# Nanobody variants against imidazole glycerol phosphate synthase subunit HisH

The target was bacterial imidazole glycerol phosphate synthase subunit HisH.

Target sequence: MITILDYGMGNIRSVEKALESLGAACQVRSDLAGCDRLIIPGVGAFGAAMERVGPLAGEIRAFAATGAPVLGICLGQQLLFDSSEELGEHQGLGLIPGRVRYFPPDMGLKVPHMGWSPITICRQDGIGRNVKDGEQAYFVHSLYTDCADKNDVAAVANYGIPFAAMVQRENIYGAQFHPEKSGDVGMRILRSFLEC

Starting nanobody, numbered sequentially along the chain: EVQLVESGGGLVQPGGSLRLSCAASGFPFDFFVMSWVRQAPGKGLEWVAVISADESTTDYVDSVKGRFTISRDNAKKSLYLQMNSLRAEDTAVYYCARAKGFKPKENVNTSVRGQGTLVTVSS

Here is the predicted structure of the unmutated complex.
């Protein structure tokens, strides 16, 4: 059973519809009961999300430690990391070493990064395995995940600087973009996750 | 624009050594697994060696283990192949390649590669 974690932040319905369109049995829950695969969605501020996720953080870490697949989407990718500088300093789930940082202020580009941008695949053995370099995904984010270990970067995109569009560490996966809003590219990524 | 420029090839006698270099530009070099692939005259591409983005893990095709060493310098955006105890069967054009992981079968035909540098091992 695939669980879409509902902690009160984000458009869970779009993720649910995307999984249903792939023929997947999924459930929306505020706990991990009966979970075989976990999706952590989200939009909004990192600190607010961690306040809501915090009561479950130990369970999420324990679930991840079993080797069961975890996918963080957008804010959910960011929550996988050690910490974030969004609106202060906030601790994350600590599943992937690194930090969430603001885009540099002097890029000459509008923040948030919003719209379709191409991605380049760095790892072909995970949830990006059926995606080609240059295919586009839909982004909306003001911060990015800065991996301490560059081997954890599964795809790279550019918005003034290169940043991790997707991350992968063992059974932990993330996408900074919204696969549920990224057309066929996003569906292929979600299908690959279902097959992990 | 992605560029991979190989150098250091040449003519060498069996048992000799060469050091190949590759200068990378146009992409975030330290985000990618890098590899060397080669093409002997009249043959297909063969994967030779691979190195992880953080330099911690390397792997080699069996025919070169113990003789070749792959290395990289992320600050200089450079990839290297130290080739020792060269044999006639090592004669090939050697290519620097941007890889998508440690699975040579999945990468050898789809890798972004440079123009190559010729290594000729002949007595």
């Amino acid at each position: 059973m695939i669980t879409i974690l509902d902690y009160g932040m984000g458009n869970i319905r779009s993720v649910e519809k995307a999984l249903e369109s792939l023929g997947a049995a999924c459930q929306v829950r505020s706990d991990l009961a009966g979970c075989d695969r976990l999706i952590i969605p989200g939009v909004g501020a990192f600190g607010a999300a961690m306040e809501r996720v915090g009561p479950l953080a130990g369970e999420i870490r324990a679930f991840a430690a079993t080797g069961a697949p975890v996918l963080g989407i957008c804010l959910g990718q960011q929550l996988l990391f050690d910490s974030s500088e969004e609106l202060g300093e906030h601790q994350g789930l600590g599943l992937i070493p690194g930090r969430v940082r603001y885009f540099p202020p002097d890029m000459g580009l509008k923040v948030p990064h919003m719209g379709w941008s191409p991605i380049t695949i760095c790892r072909q053995d995970g949830i990006g395995r059926n995606v080609k370099d240059g295919e586009q995904a839909y982004f909306v984010h003001s911060l990015y995940t800065d991996c301490a270990d560059k081997n954890d970067v599964a795809a790279v995109a550019n918005y003034g600087i290169p940043f991790a569009a997707m991350v992968q560490r063992e059974n932990i996966y993330g996408a900074q973009f919204h696969p549920e809003k990224s057309g066929d590219v996003g569906m292929r990524i979600l299908r690959s996750f279902l097959e992990c | 624009e992605v560029q991979l420029v190989e150098s250091g090839g040449g003519l060498v006698q069996p048992g000799g050594s060469l050091r190949l270099s590759c200068a990378a530009s146009g992409f975030p070099f330290d985000f990618f697994v890098m590899s060397w692939v080669r093409q002997a005259p009249g043959k297909g591409l063969e994967w030779v060696a691979v190195i992880s983005a953080d330099e911690s893990t390397t792997d080699y095709v069996d025919s070169v283990k113990g003789r070749f060493t792959i290395s990289r310098d992320n600050a200089k955006k450079s990839l290297y192949l130290q080739m020792n105890s060269l044999r006639a069967e090592d004669t090939a054009v050697y290519y620097c390649a941007r890889a998508k992981g440690f699975k040579p079968k999945e990468n050898v035909n789809t890798s972004v590669r440079g123009q190559g540098t010729l290594v000729t091992v002949s007595s």

All structures and binding changes described here were computed, and none was measured in an experiment.

## Tyrosine in place of Val33

With tyrosine in place of Val33 in CDR1, the binder was predicted to bind better than the starting design. Valine had made no steady contact, whereas tyrosine packed against target Arg123 and hydrogen-bonded to it, probably because its longer, hydroxyl-tipped side chain could reach that far. The backbone of binder Phe31 also gained a hydrogen bond to Arg123, and binder Lys100 gained packing against target Cys122. This variant became the baseline, the design on which further edits were made and judged.

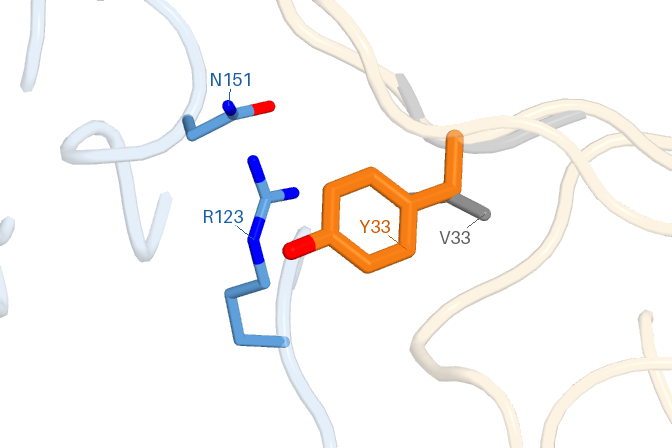
Tyrosine in place of Val33, with the old side chain gray, the new one orange, and target Arg123 and Asn151 blue. Dashes in these pictures mark polar contacts in a single prediction; only those that persist from model to model count as bonds in the text.

## Histidine in place of Ser56, aspartate in place of Arg98

According to the model, histidine in place of Ser56 (CDR2) with aspartate in place of Arg98 (CDR3) greatly decreased binding. Serine had brushed target Asn151, and arginine had lightly touched target Thr120 and Asp133; neither replacement held a contact. Such faint contacts hardly explained so large a loss, although turning a positive charge negative near Asp133 may have added repulsion. Neither edit was kept.

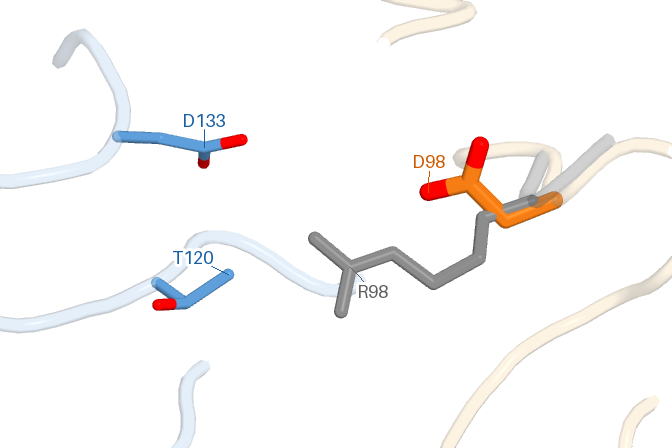
Aspartate in place of Arg98, with target Thr120 and Asp133.

## Serine in place of Asp54, threonine in place of Gly101

The variant with serine in place of Asp54 (CDR2) and threonine in place of Gly101 (CDR3) was predicted to bind better and became the baseline. Asp54 had held its negative charge close to target Asp149. Serine replaced that pairing with a hydrogen bond and retained the bonds to target Asn151, to which binder Ser56 now also bonded. Threonine only grazed target Gln124, and binder Glu106 lost its packing there. Relief of charge repulsion was the likeliest explanation, though the edits were not tested separately.

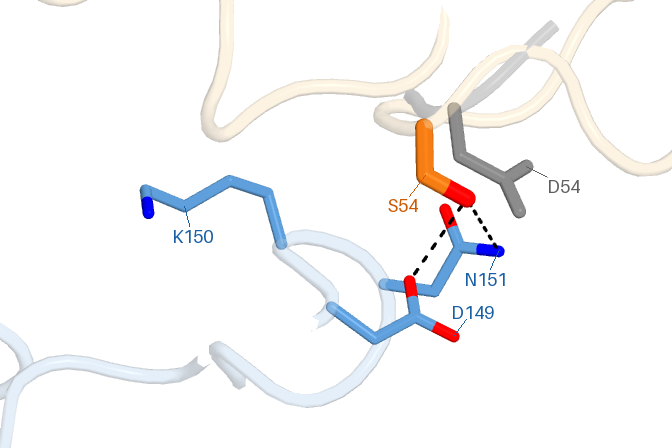
Serine in place of Asp54, with target Asp149, Lys150 and Asn151.

## Glutamate in place of Phe31, valine in place of Tyr33

Glutamate in place of Phe31 with valine in place of Tyr33, both in CDR1, was a large predicted impairment and was discarded. The model could not place this binder reliably, so its contacts were unknown. In the baseline, Phe31 had rested on a largely nonpolar patch formed by target Lys150, Val153, Val156, Pro162 and Phe163, where burying a carboxylate would probably be costly. The second edit also removed the tyrosine that had engaged target Arg123.

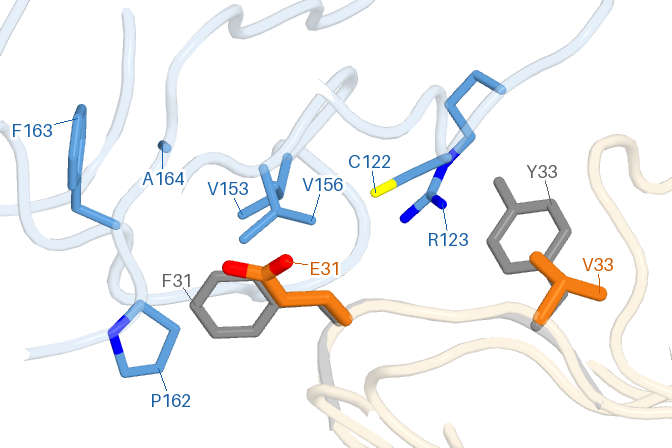
Glutamate in place of Phe31 and valine in place of Tyr33, laid onto the baseline pose, with target residues including Arg123, Val153, Val156 and Pro162.

## Tyrosine in place of Ala53, asparagine in place of Ser56

Tyrosine in place of Ala53 with asparagine in place of Ser56, both in CDR2, fell far short of the baseline in prediction and was not kept. Tyrosine packed against target Lys150 and Asn151 and hydrogen-bonded to target Asp149, while binder Asp30 gained a salt bridge to Lys150 and binder Tyr33 a hydrogen bond to Asn151. However, binder positions 53, 54 and 56 all lost hydrogen bonds to this target loop, and binder Phe31 parted from target Phe163. The new contacts apparently did not make up for the disrupted network.

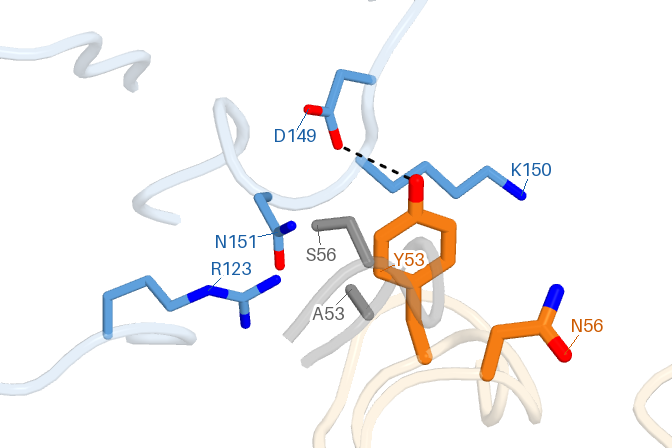
Tyrosine in place of Ala53 and asparagine in place of Ser56, with target Arg123, Asp149, Lys150 and Asn151.

## Lysine in place of Ser54, glutamine in place of Arg98

The predicted effect of lysine in place of Ser54 with glutamine in place of Arg98 was strongly detrimental, and the baseline stood. Lysine formed a salt bridge with target Asp149, but the hydrogen bonds from binder Ser54 and Ser56 disappeared. Glutamine made no steady contact where arginine had formed a salt bridge with target Asp133. Either loss could have outweighed the new charge pair.

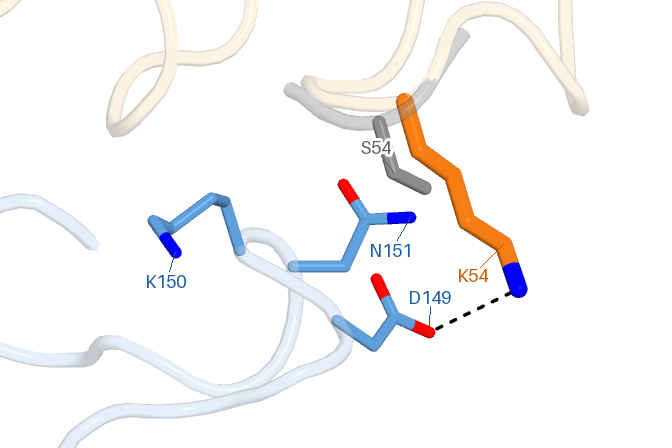
Lysine in place of Ser54, with target Asp149, Lys150 and Asn151.

## Glycine in place of Thr101, serine in place of Asn107

With glycine in place of Thr101 and serine in place of Asn107, both in CDR3, the binder was predicted to bind better, and both edits were carried forward. Threonine's light touch on target Gln124 vanished, and position 107 had no steady contact before or after. Binder Glu106, however, regained its packing against Gln124. An indirect effect on loop shape was plausible, but it could not be assigned to either edit.

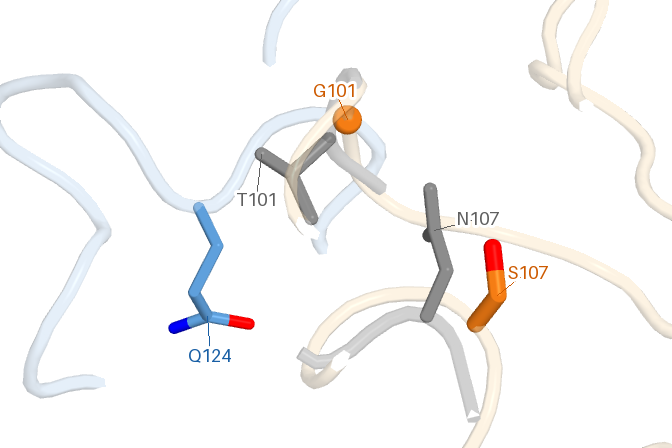
Glycine in place of Thr101 and serine in place of Asn107, with target Gln124.

## Histidine in place of Phe31

According to the model, histidine in place of Phe31 sharply decreased binding, and it was rejected. No dependable pose emerged. As the only edit, it showed how much the prediction depended on this position. Histidine's smaller, more polar ring was probably a poor substitute for phenylalanine against target Val153, Val156, Pro162 and Phe163.

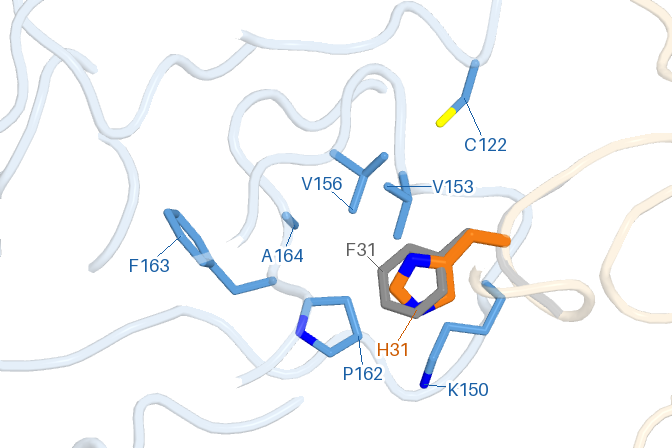
Histidine in place of Phe31, laid onto the baseline pose, with target residues including Val153, Val156, Pro162 and Phe163.

## Leucine in place of Phe31, arginine in place of Glu106

The variant with leucine in place of Phe31 and arginine in place of Glu106 (CDR3) was predicted to bind far worse and was dropped. Its placement was too uncertain for contacts to be read. Leucine, though nonpolar, lacked the flat ring that had covered the target patch, while arginine reversed the charge of a residue that had rested on target Gln124. Their contributions could not be separated.

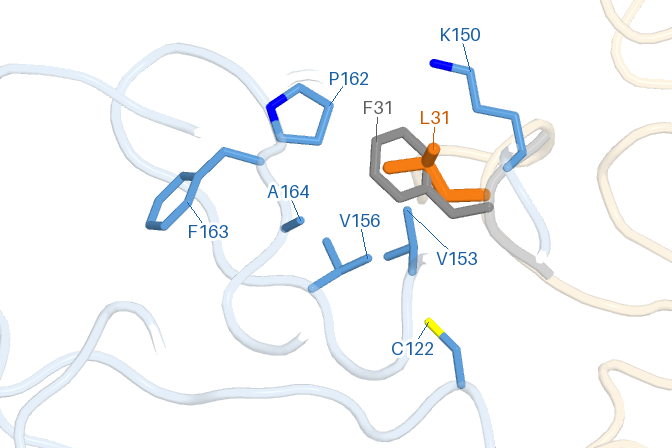
Leucine in place of Phe31, with target residues including Lys150, Val153, Val156 and Phe163.

## Tyrosine in place of Phe31, aspartate in place of Ser54

Tyrosine in place of Phe31 with aspartate in place of Ser54 was a predicted impairment and was not retained. Tyrosine still packed against target Lys150, Val153 and Val156 but lost Pro162 and Phe163, perhaps because its hydroxyl shifted the ring. Aspartate kept the hydrogen bonds to target Asn151 yet restored the like-charge pairing with target Asp149, and binder Ser56 lost its bond to Asn151.

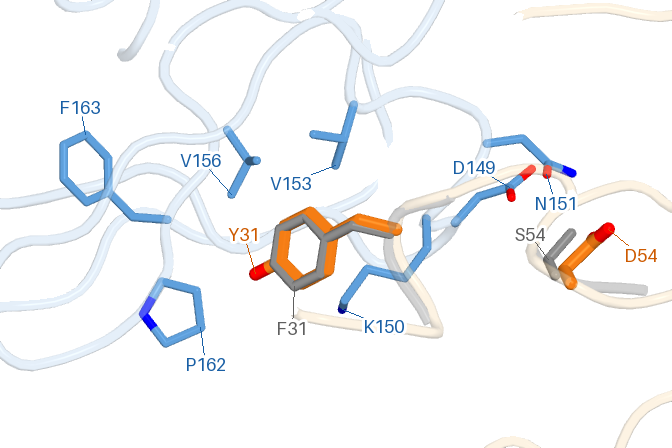
Tyrosine in place of Phe31 and aspartate in place of Ser54, with target residues including Asp149, Asn151, Val156 and Pro162.

## Glutamate in place of both Ser52 and Lys100

Glutamate in place of both Ser52 (CDR2) and Lys100 (CDR3) underperformed the baseline by a wide predicted margin and was set aside. The model found no convincing pose. Ser52 had hydrogen-bonded to target Asn151. Lys100 had lain along target Ile121 through Gln124, with a backbone hydrogen bond to Gln124 and a salt bridge to target Asp133. Glutamate could not supply that bridge, and added negative charge probably suited neither the Asp133 region nor the loop bearing target Asp149.

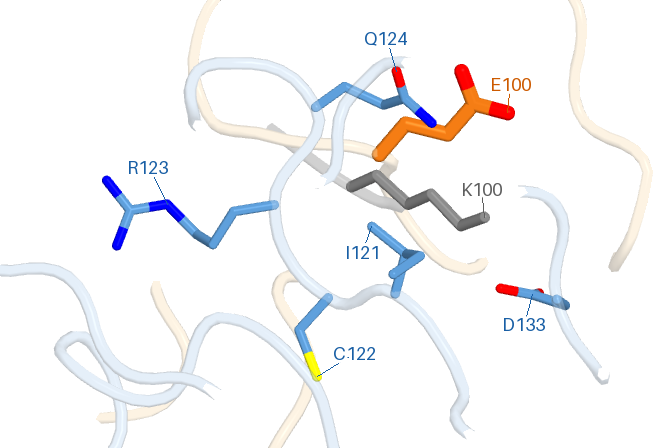
Glutamate in place of Lys100, with target Ile121, Cys122, Arg123, Gln124 and Asp133.

## Asparagine in place of Ser54, threonine in place of Ser56

The predicted effect of asparagine in place of Ser54 with threonine in place of Ser56 was roughly neutral, so both serines stayed. Asparagine preserved the hydrogen bonds to target Asp149 and Asn151 and added packing against the latter. Threonine merely skimmed Asn151, where serine had bonded, and binder Asp30 gained contact with target Lys150. Small gains and losses may have cancelled.

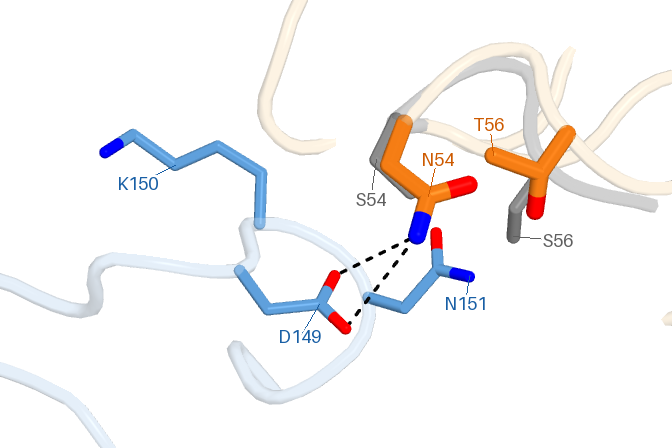
Asparagine in place of Ser54 and threonine in place of Ser56, with target Asp149, Lys150 and Asn151.

## Valine in place of Pro28, tryptophan in place of Phe31

With valine in place of Pro28 and tryptophan in place of Phe31, both in CDR1, the binder was predicted to bind worse, and neither edit was kept. Valine retained proline's contact with target Pro162 but lost target Val156. Tryptophan reached the same target residues as phenylalanine. Lost packing, loss of proline's rigidity or a poorer fit of the larger ring could each have contributed.

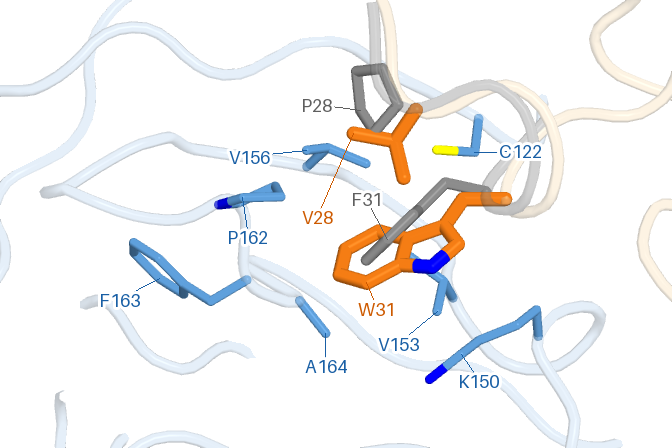
Valine in place of Pro28 and tryptophan in place of Phe31, with target residues including Val153, Val156, Pro162 and Phe163.

## Tyrosine in place of Ala53

According to the model, tyrosine in place of Ala53 on its own greatly decreased binding, and alanine was retained. Alanine had packed against target Lys150 while its backbone hydrogen-bonded to target Asn151. The variant had no reliable pose to compare, but both variants bearing this tyrosine had fared much worse, suggesting that a bulky ring kept CDR2 from settling against the target loop.

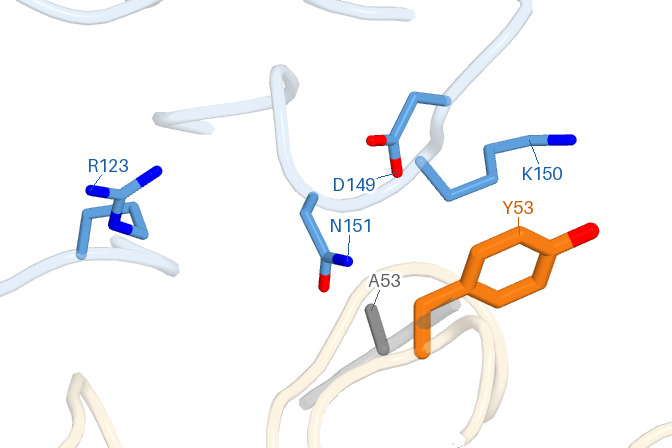
Tyrosine in place of Ala53, with target Arg123, Asp149, Lys150 and Asn151.

## Glycine in place of Lys105

The variant with glycine in place of Lys105 (CDR3) showed no clear predicted gain or loss, and the baseline was unchanged. Neither residue made steady contact with the target, consistent with a side chain that contributed little to the interface.

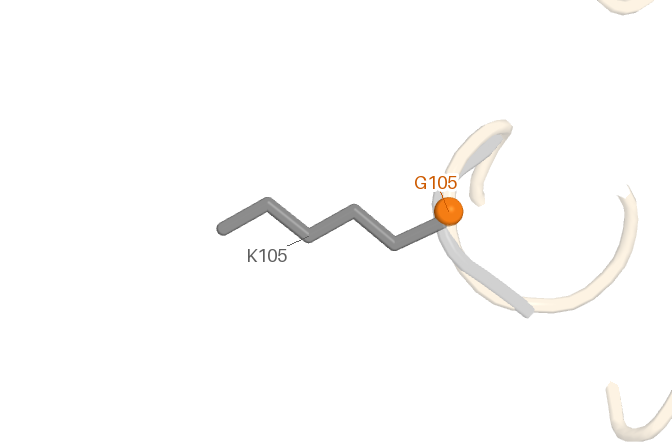
Glycine in place of Lys105, with no target residue close enough to be drawn.

## Tyrosine in place of Phe31, tryptophan in place of Lys100

Tyrosine in place of Phe31 with tryptophan in place of Lys100 was a large predicted impairment and was discarded. Tyrosine lost contact with target Phe163 but hydrogen-bonded to the backbone of target Pro162. Tryptophan kept the backbone bond and packing at target Gln124, yet gave up the salt bridge to target Asp133 and the packing along target Ile121 through Arg123. Binder Glu106 also left Gln124. The milder loss in the earlier Tyr31 variant hinted that removing lysine mattered, although no variant isolated that edit.

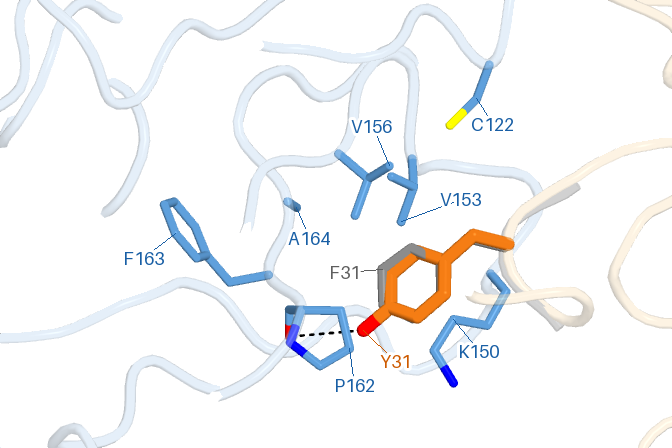
Tyrosine in place of Phe31, with target residues including Val153, Val156, Pro162 and Phe163.

## Tyrosine in place of Pro28, threonine in place of Phe31

Tyrosine in place of Pro28 with threonine in place of Phe31 ranked far below the baseline in predicted binding and was not kept. Tyrosine contacted target Pro162 but no longer Val156. Threonine made a backbone hydrogen bond to target Arg123, but of the nonpolar target patch it reached only Val153. Its short side chain probably left much of that surface uncovered.

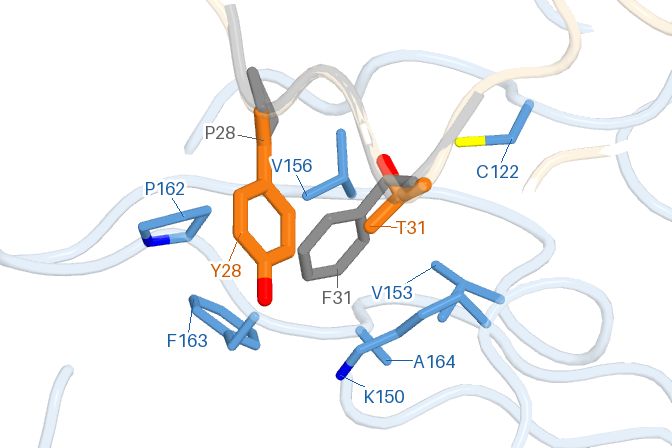
Tyrosine in place of Pro28 and threonine in place of Phe31, with target residues including Lys150, Val153, Val156 and Pro162.

## The final design and what the predictions favored

The best design carried tyrosine in place of Val33, serine in place of Asp54 and serine in place of Asn107, and it was predicted to bind far better than the starting nanobody.

Final sequence: EVQLVESGGGLVQPGGSLRLSCAASGFPFDFFYMSWVRQAPGKGLEWVAVISASESTTDYVDSVKGRFTISRDNAKKSLYLQMNSLRAEDTAVYYCARAKGFKPKESVNTSVRGQGTLVTVSS

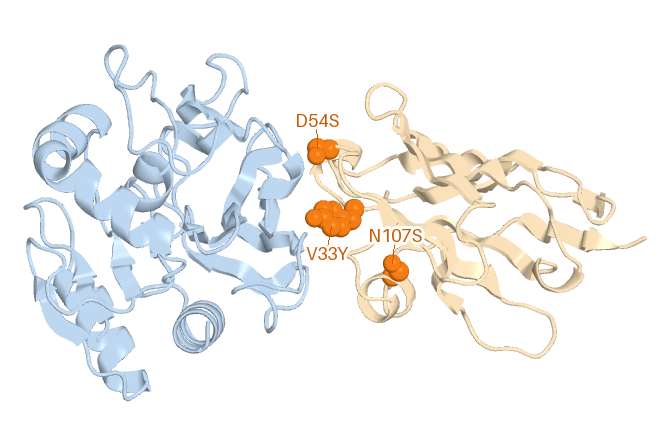
The whole final complex, with the target pale blue, the binder pale orange and the side chains that differ from the start as orange spheres.

In CDR1, the predictions favored nonpolar packing around target Val156, supplied by binder Pro28, Phe31 and Phe32. Every variant that replaced Phe31 did worse, although only histidine was tested alone. At binder position 33, a tyrosine able to reach target Arg123 was preferred to valine.

In CDR2, they favored small, uncharged side chains against target Asp149, Lys150 and Asn151: alanine at binder position 53 and hydrogen-bonding serines at 52, 54 and 56, with the pair Asn54 and Thr56 about as good. In CDR3, they favored positive charges at binder Arg98 and Lys100 facing target Asp133, though neither was edited alone. Binder Lys105 appeared dispensable.

The predictions argued against small, polar or charged residues at binder position 31, a bulky ring at 53, a negative charge at 54, and any loss of positive charge opposite target Asp133.